Scientist: How does a nanobody hold a mostly helical site where acidic and basic side chains crowd around a few hydrophobic ones? The target is Arabidopsis thaliana NPY3, a phototropic-responsive NPH3 family protein.

Target sequence: DWWVEDLAELSIDLFKRVVSTIRRKGGVLPEVIGEALEVYAAKRIPGFMIQNDDNDDEEDVMEQRSLLETLVSMLPSEKQSVSCGFLIKLLKSSVSFECGEEERKELSRRIGEKLEEANVGDLLIRAPEGGETVYDIDIVETLIDEFVTQTEKRDELDCSDDINDSSKANVAKLIDGYLAEISRIETNLSTTKFITIAEKVSTFPRQSHDGVYRAIDMFLKQHPGITKSEKKSSSKLMDCRKLSPEACAHAVQNERLPLRVVVQILFFEQVR

Starting nanobody: QVQLQESGGGLVQPGGSLRLSCAASGFEFDNYDMNWVRQAPGKGLEVVSDISSSGYSTYYADSVKGRFTISRDNAKNTLYLQMNSLKPEDTAVYYCAAQWGYEPSEYQYRGPGTQVTVSS

In silico complex, binder last:
């Protein structure tokens, strides 16, 4: 819509007034309002499209914080009005510009509603300077917790069971891929943290456990100093009976796995 | 049935560019790290570049750093290699490969390859 780009030229106060008026009059879909917000954010927030480790001026941070908080307050409540990717970019910016806890909590809640739409790259959010890891893993845990909480509420209401199973499957695949990626990147990723994240989605449906196996193997490969107990704990995350024949063939030759796991895989292939 | 099919090879002059593509089917593409591996005449296999399953982490052999760019489109199940500033030393058959990790010996699947010839 042509008016969307024109609105991005306005000050935040005038933008808010115009959008509020449009919403009161009706006749404009929430998705169009979401588009207007996205175009505005992309134009007016420095580094919005690409997360940067900028040395921002403290005065600019305060101004950007206020702008960002206003945009979050204007988000339409309709789930489909804004994309998960947009919400995650807002969350990244909200951390960078130190927005209030209420805004970050609301963003986390909204992202949790549609986490199945995210890509692994969306979840690779830079940690604050001086942190132990390159990427912020705690923020991802929060997003997963929001998703789990909301799907548990939907399960209690017995609504859209097929939709819930599809969403859980997509999130399981997403988190398996995320774990593989951060295991590759983060030499300081603890076994406890890896297992904690994996367990949040461990009961979710999967076509196979190949993704889980791959995440575990990547973790073991990049963390050769972990103890036998830690290897055992990590290996319990996958169900060997749910590995594809291809994954089984790879795993039985994999010297990083505990011997007991390799024997289990060989046994299950035999009795199948 | 698993398939990896490379395309985009050909004859090019030194300094030229080519873009290789690899179409994948029959497996869950976005669960695999992907590689470009090449074999020059009379030589063994050399890993040219790797890209993680998400597309976020990449690796390049020293001989191609700054000239080649690996990418993937998981929605289209396609792997790419943009090759710029080509040298006669880049002449090889280029293979698309899928693997569980970084090491070439762990290739799960490999395509038939596409010929790249850099000659004046």
């Amino acid at each position: 819509d042509w008016w969307v780009e024109d609105l991005a030229e306005l000050s935040i106060d005038l933008f808010k007034r115009v959008v509020s008026t449009i919403r009161r009059k009706g006749g404009v879909l929430p998705e169009v309002i979401g588009e207007a917000l996205e175009v505005y954010a992309a134009k007016r927030i420095p580094g919005f499209m690409i997360q940067n480790d900028d040395n921002d001026d403290e005065e600019d941070v305060m101004e950007q914080r206020s702008l960002l908080e206003t945009l979050v307050s204007m988000l339409p409540s309709e789930k489909q009005s804004v994309s998960c990717g947009f919400l995650i970019k807002l969350l990244k910016s909200s951390v960078s510009f130190e927005c209030g806890e209420e805004e970050r909590k609301e963003l986390s809640r909204r992202i949790g509603e549609k986490l199945e739409e995210a890509n692994v790259g969306d979840l690779l959010i830079r940690a604050p300077e001086g942190g132990e890891t390159v990427y912020d893993i705690d923020i991802v845990e929060t997003l997963i917790d929001e998703f789990v909480t909301q799907t548990e509420k939907r399960d209690e209401l017995d609504c859209s069971d097929d939709i819930n199973d599809s969403s859980k499957a997509n999130v399981a695949k997403l988190i398996d891929g995320y774990l593989a990626e951060i295991s590759r990147i983060e030499t300081n990723l603890s076994t406890t943290k890896f297992i904690t994240i994996a367990e949040k989605v461990s009961t979710f449906p999967r076509q196979s456990h190949d993704g889980v196996y791959r995440a575990i193997d990547m973790f073991l490969k990049q963390h050769p100093g972990i103890t036998k107990s830690e290897k055992k704990s990590s290996s319990k995350l996958m169900d060997c009976r749910k590995l594809s024949p291809e994954a089984c063939a790879h795993a039985v030759q994999n010297e990083r796995l505990p011997l007991r796991v390799v024997v289990q895989i060989l046994f299950f292939e035999q009795v199948r | 049935q698993v398939q990896l099919q490379e395309s985009g090879g050909g004859l090019v002059q030194p300094g030229g560019s080519l873009r290789l593509s690899c179409a994948a089917s029959g497996f869950e593409f976005d669960n695999y790290d992907m590689n470009w591996v090449r074999q020059a005449p009379g030589k063994g296999l050399e890993v040219v570049s790797d890209i993680s399953s998400s597309g976020y982490s990449t690796y390049y052999a020293d001989s191609v750093k700054g000239r080649f760019t690996i990418s993937r489109d998981n929605a289209k199940n396609t792997l790419y290699l943009q090759m710029n500033s080509l040298k006669p030393e880049d002449t090889a058959v280029y293979y698309c490969a899928a693997q569980w990790g970084y090491e070439p010996s762990e290739y799960q699947y490999r395509g038939p390859g596409t010929q790249v010839t850099v000659s004046s």

Colleague: Every structure and outcome here is predicted, not measured. Numbering runs sequentially along each chain, with no antibody scheme. Initially, the binder's CDR1 aspartates pair with target Lys173, Arg184 and Arg214, its CDR2 serines hydrogen-bond to target Glu181, and its CDR3 lays Trp100 against the helices.

Scientist: What happens to binding with Ser57→Gln?

Colleague: It probably deteriorates slightly. In CDR2, Ser57 hydrogen-bonds to target Glu181 and rests against Arg184. Glutamine may be too long there, but this variant cannot be placed reliably, so its contacts are unknown. The starting design remains the incumbent, our best so far.

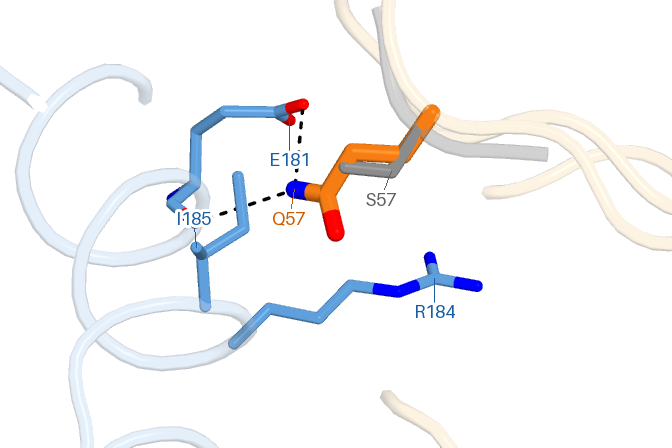
Ser57→Gln, with the old side chain gray, the new one orange, and target Glu181, Arg184 and Ile185 blue. Each close-up shows one of several predicted models, with close polar atoms joined by dashes; the discussion ignores those that don't recur across predictions.

Scientist: Is Tyr59→Trp + Lys87→Arg + Trp100→Phe a help, a hindrance or neither?

Colleague: A large predicted help, and all three swaps carry forward. Like the tryptophan, Phe100 lies against target Asp210, Tyr213, Arg214, Ala247 and His250, and it adds a backbone hydrogen bond to Arg214. The smaller ring may seat CDR3 better. Binder positions 59 and 87 make no lasting contact, though this variant cannot apportion credit.

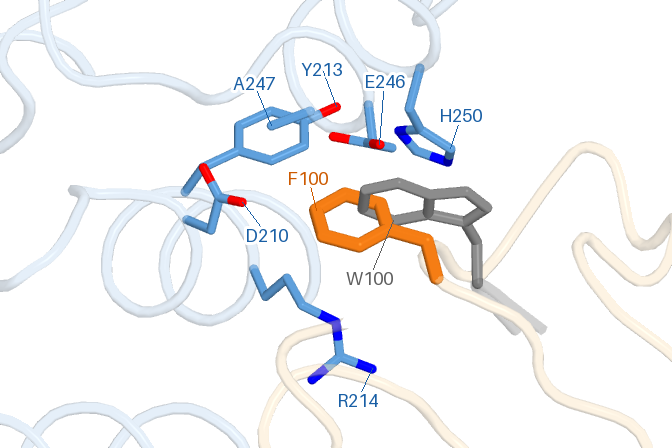
Trp100→Phe near target Tyr213, Arg214 and His250, with the old binder laid onto the new pose.

Scientist: Any binding penalty from Trp59→Tyr?

Colleague: None predicted, and no bonus either. Neither ring at this CDR2 position steadily touches the target, which suggests the preceding gain owes little to Trp59. The incumbent keeps it.

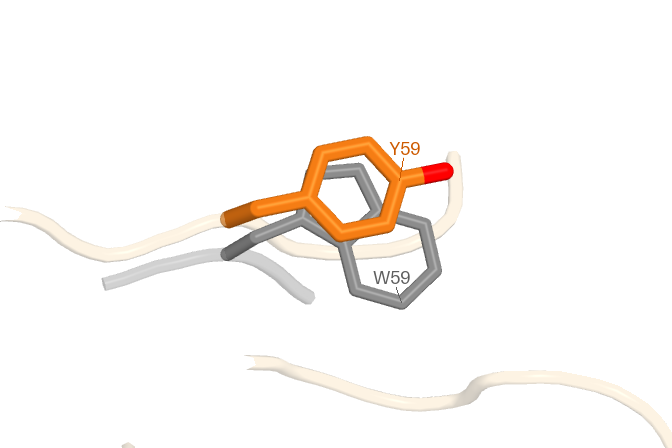
Trp59→Tyr, with no target residue close enough to draw.

Scientist: True or false: Trp59→Tyr + Tyr102→Trp costs binding.

Colleague: False; predicted binding is retained. Position 59 stays out of contact, and either ring at CDR3 position 102 meets target Arg214, Asp217, Met218 and Lys221. Tryptophan adds a hydrogen bond to Asp217 while binder Ser53 loses one to Arg214, perhaps an even trade. The incumbent stays.

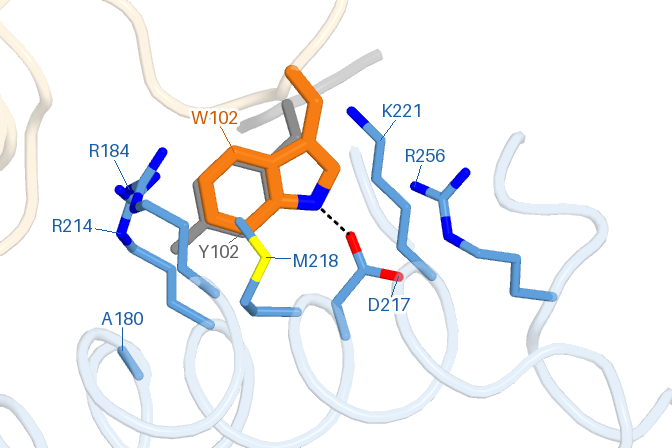
Tyr102→Trp beside target Arg214, Asp217, Met218 and Lys221.

Scientist: What does Glu28→Asp do to binding?

Colleague: It probably stays level. Shortening this CDR1 acid replaces an unfavorable approach to target Asp210 with a salt bridge to Lys173. However, binder Phe100 loses its backbone hydrogen bond, which may cancel the benefit. The swap is set aside.

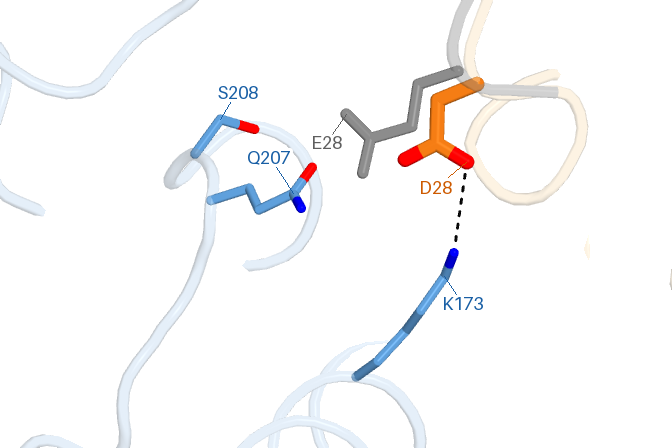
Glu28→Asp near target Lys173, Gln207 and Ser208.

Scientist: Your verdict on Ser52→His + Ser53→Glu + Tyr56→Ser?

Colleague: Probably a hindrance in the predictions, so none is kept. His52 retains a hydrogen bond to target Glu181 and adds one to Arg184, while Glu53 turns a hydrogen bond with Arg214 into a salt bridge. Ser56 bonds to Glu181 but gives up tyrosine's packing against target Gly121, Leu124, Glu181 and Ile185, and its bond to Tyr135. The binder shifts, and its Ser54 loses a bond to Glu181. New polar contacts may not repay the missing ring.

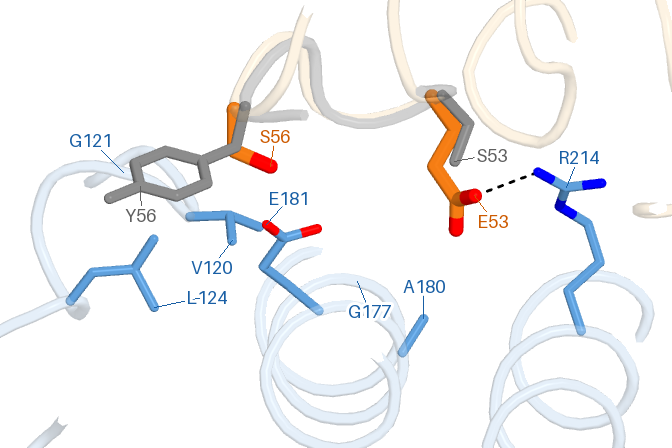
Tyr56→Ser + Ser53→Glu with target Gly121, Leu124, Glu181 and Arg214.

Scientist: Any penalty from Gln1→Ala + Gly44→Glu + Tyr56→Trp?

Colleague: None; it's a predicted bonus, and this becomes the incumbent. Trp56 still covers target Gly121, Leu124 and Glu181, leaves Ile185, and packs against Tyr135 instead of hydrogen-bonding to it. A broader ring plausibly suits this partly hydrophobic patch, although the two framework swaps, which make no steady contact, could contribute.

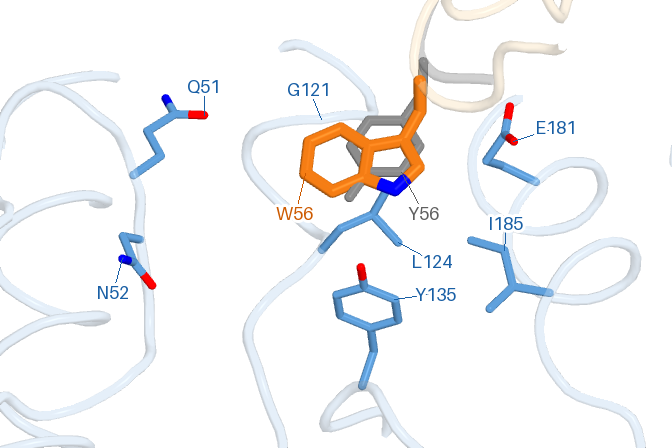
Tyr56→Trp among target Gly121, Leu124, Tyr135 and Glu181.

Scientist: True or false: Leu45→Arg + Trp56→Tyr loses binding.

Colleague: False; modelled binding holds about level. Tyr56 regains target Ile185 and the hydrogen bond to Tyr135, but loses packing against Gly121 and Tyr135. Framework position 45 stays off the interface. New contacts from binder Glu28 to target Gln207 and Ser208 may compensate for the smaller ring. The incumbent stands.

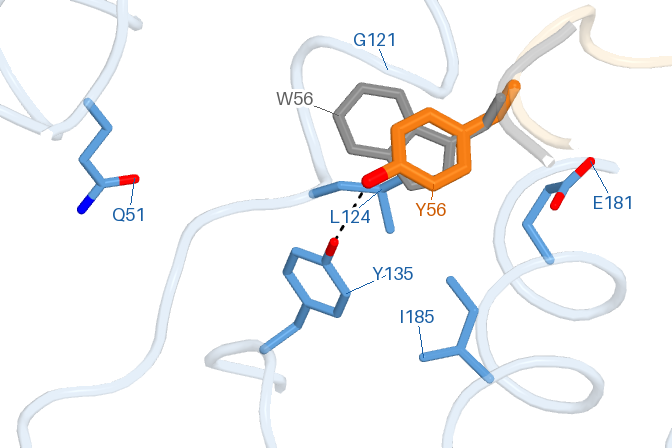
Trp56→Tyr near target Leu124, Tyr135, Glu181 and Ile185.

Scientist: What happens with Val47→Phe + Trp56→Tyr + Trp59→Tyr?

Colleague: Binding is expected to deteriorate, so these are dropped. Tyr56 hydrogen-bonds to target Tyr135, but of tryptophan's packing partners it keeps only Leu124. Tyr59 merely grazes target Arg184, and framework position 47 has no lasting contact either way. Reduced packing may matter, but the swaps are not separated.

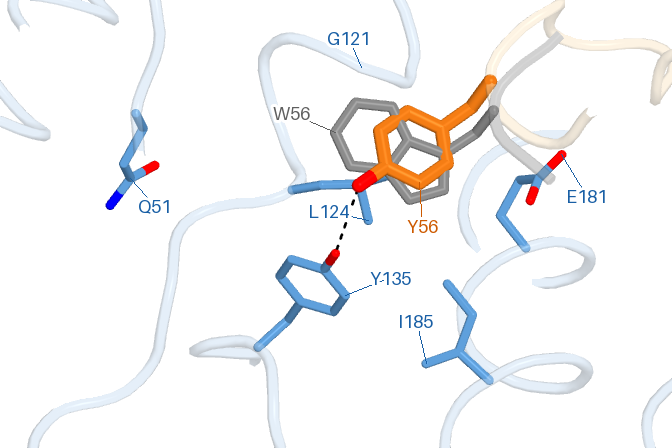
Trp56→Tyr beside target Gly121, Leu124 and Tyr135.

Scientist: Does Trp56→Tyr + Ala75→Ser help, hinder or do neither?

Colleague: It hinders predicted binding and is discarded. Tyr56 again trades packing against target Gly121 and Tyr135 for Ile185 and a hydrogen bond. Since framework position 75 makes no steady contact, losing tryptophan is the likelier cause, though the level result alongside Arg45 suggests context matters.

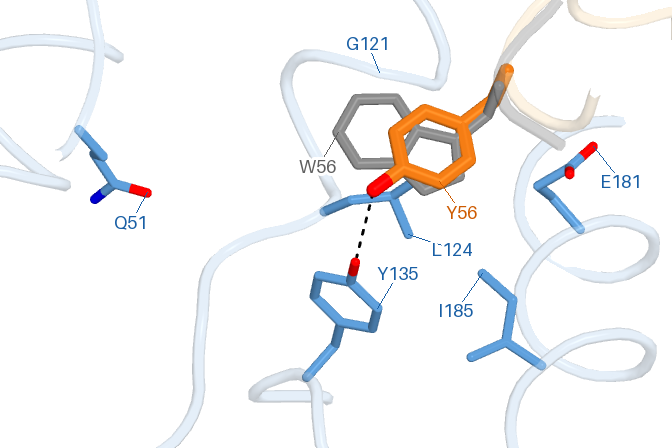
Trp56→Tyr with target Gly121, Tyr135 and Ile185.

Scientist: Any penalty from Glu28→Asp + Gln108→His?

Colleague: None; binding is computed to improve, and both swaps join the incumbent. Asp28 again leaves target Asp210 and pairs with Lys173. In CDR3, His108 rests against target Glu246, where glutamine has no steady partner, and binder Tyr102 gains contacts with target Arg214 and Asp217. Asp28 alone is neutral on an earlier incumbent, so His108 or the combination may be responsible.

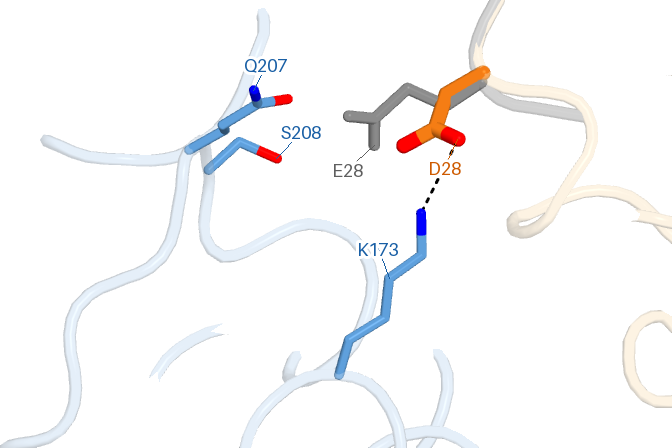
Glu28→Asp beside target Lys173, Gln207 and Ser208.

Scientist: True or false: Asn31→Gln + Gly101→Thr costs binding.

Colleague: Probably true, by the predictions, so neither stays. Gln31 preserves the backbone hydrogen bond to target Arg214. Whereas Gly101 only brushes target His250, threonine presses against Arg214, Asp217 and His250, hydrogen-bonding to the latter two. But binder Asp28 and Asp33 lose their respective salt bridges to Lys173 and Arg214. Filling space in CDR3 may unsettle CDR1.

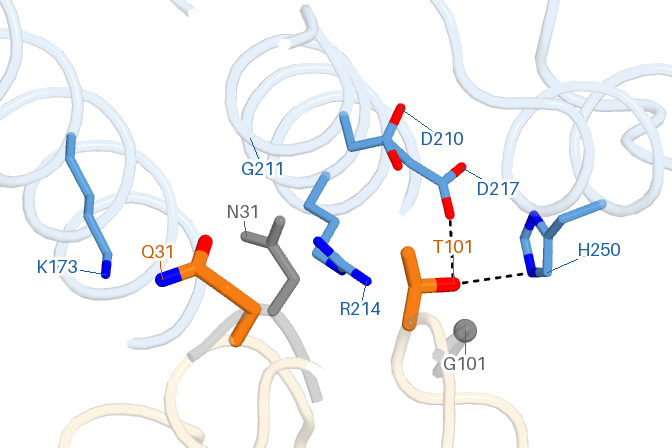
Asn31→Gln + Gly101→Thr near target Lys173, Arg214, Asp217 and His250.

Scientist: How does binding respond to Asn35→Gly + Trp59→Tyr?

Colleague: It is predicted to deteriorate, and the incumbent stays. Neither position steadily touches the target before or after, so contacts don't explain this. With Trp59→Tyr alone neutral earlier, one guess is that glycine loosens the base of CDR1.

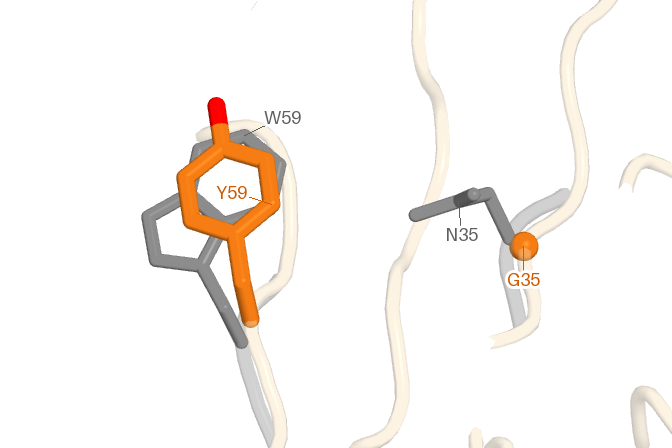
Asn35→Gly + Trp59→Tyr, with no target residue near enough to show.

Scientist: And Val47→Phe + Trp59→Tyr: help, hindrance or neither?

Colleague: Probably a hindrance to modelled binding, so it is left behind. Again, neither position has lasting target contacts to explain it. Both variants carrying Phe47 fall short, hinting that framework bulk here is unwelcome, but both also carry Tyr59.

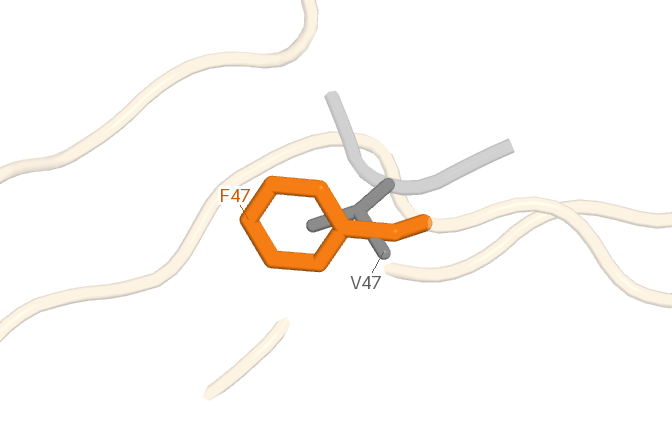
Val47→Phe, with no target residue within drawing range.

Scientist: Which design is best overall?

Colleague: The incumbent carrying Gln1→Ala + Glu28→Asp + Gly44→Glu + Tyr56→Trp + Tyr59→Trp + Lys87→Arg + Trp100→Phe + Gln108→His. It is predicted to be far better than the start, with a confidently modelled interface.

Final sequence: AVQLQESGGGLVQPGGSLRLSCAASGFDFDNYDMNWVRQAPGKELEVVSDISSSGWSTWYADSVKGRFTISRDNAKNTLYLQMNSLRPEDTAVYYCAAQFGYEPSEYHYRGPGTQVTVSS

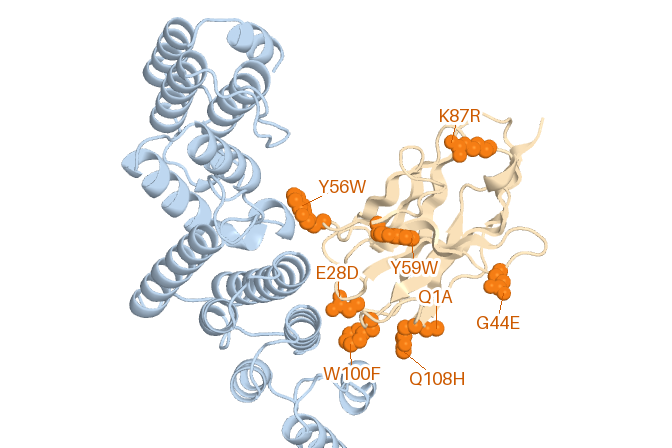
The final complex, with the target pale blue, the binder pale orange, and side chains that differ from the start as orange spheres.

Scientist: So what does this target want from a binder?

Colleague: The predictions favor short acids at binder positions 28, 30 and 33, facing target Lys173, Arg184 and Arg214. They favor small hydrogen-bonding serines at 52, 54 and 57 around target Glu181, and at 53 beside Arg214. Rings supply much of the packing: binder Trp56 on target Leu124 and Tyr135, Phe100 by target Tyr213 and His250, Tyr102 along target Asp217 and Met218, and His108 against target Glu246. The support for Trp56, Phe100 and His108 comes from combined swaps.

They lean against lengthening binder Ser57, and against combinations that remove the ring at 56, enlarge positions 31 and 101, or pair Tyr59 with Gly35 or Phe47. An extra hydrogen bond or salt bridge seems to buy little when it costs contacts elsewhere.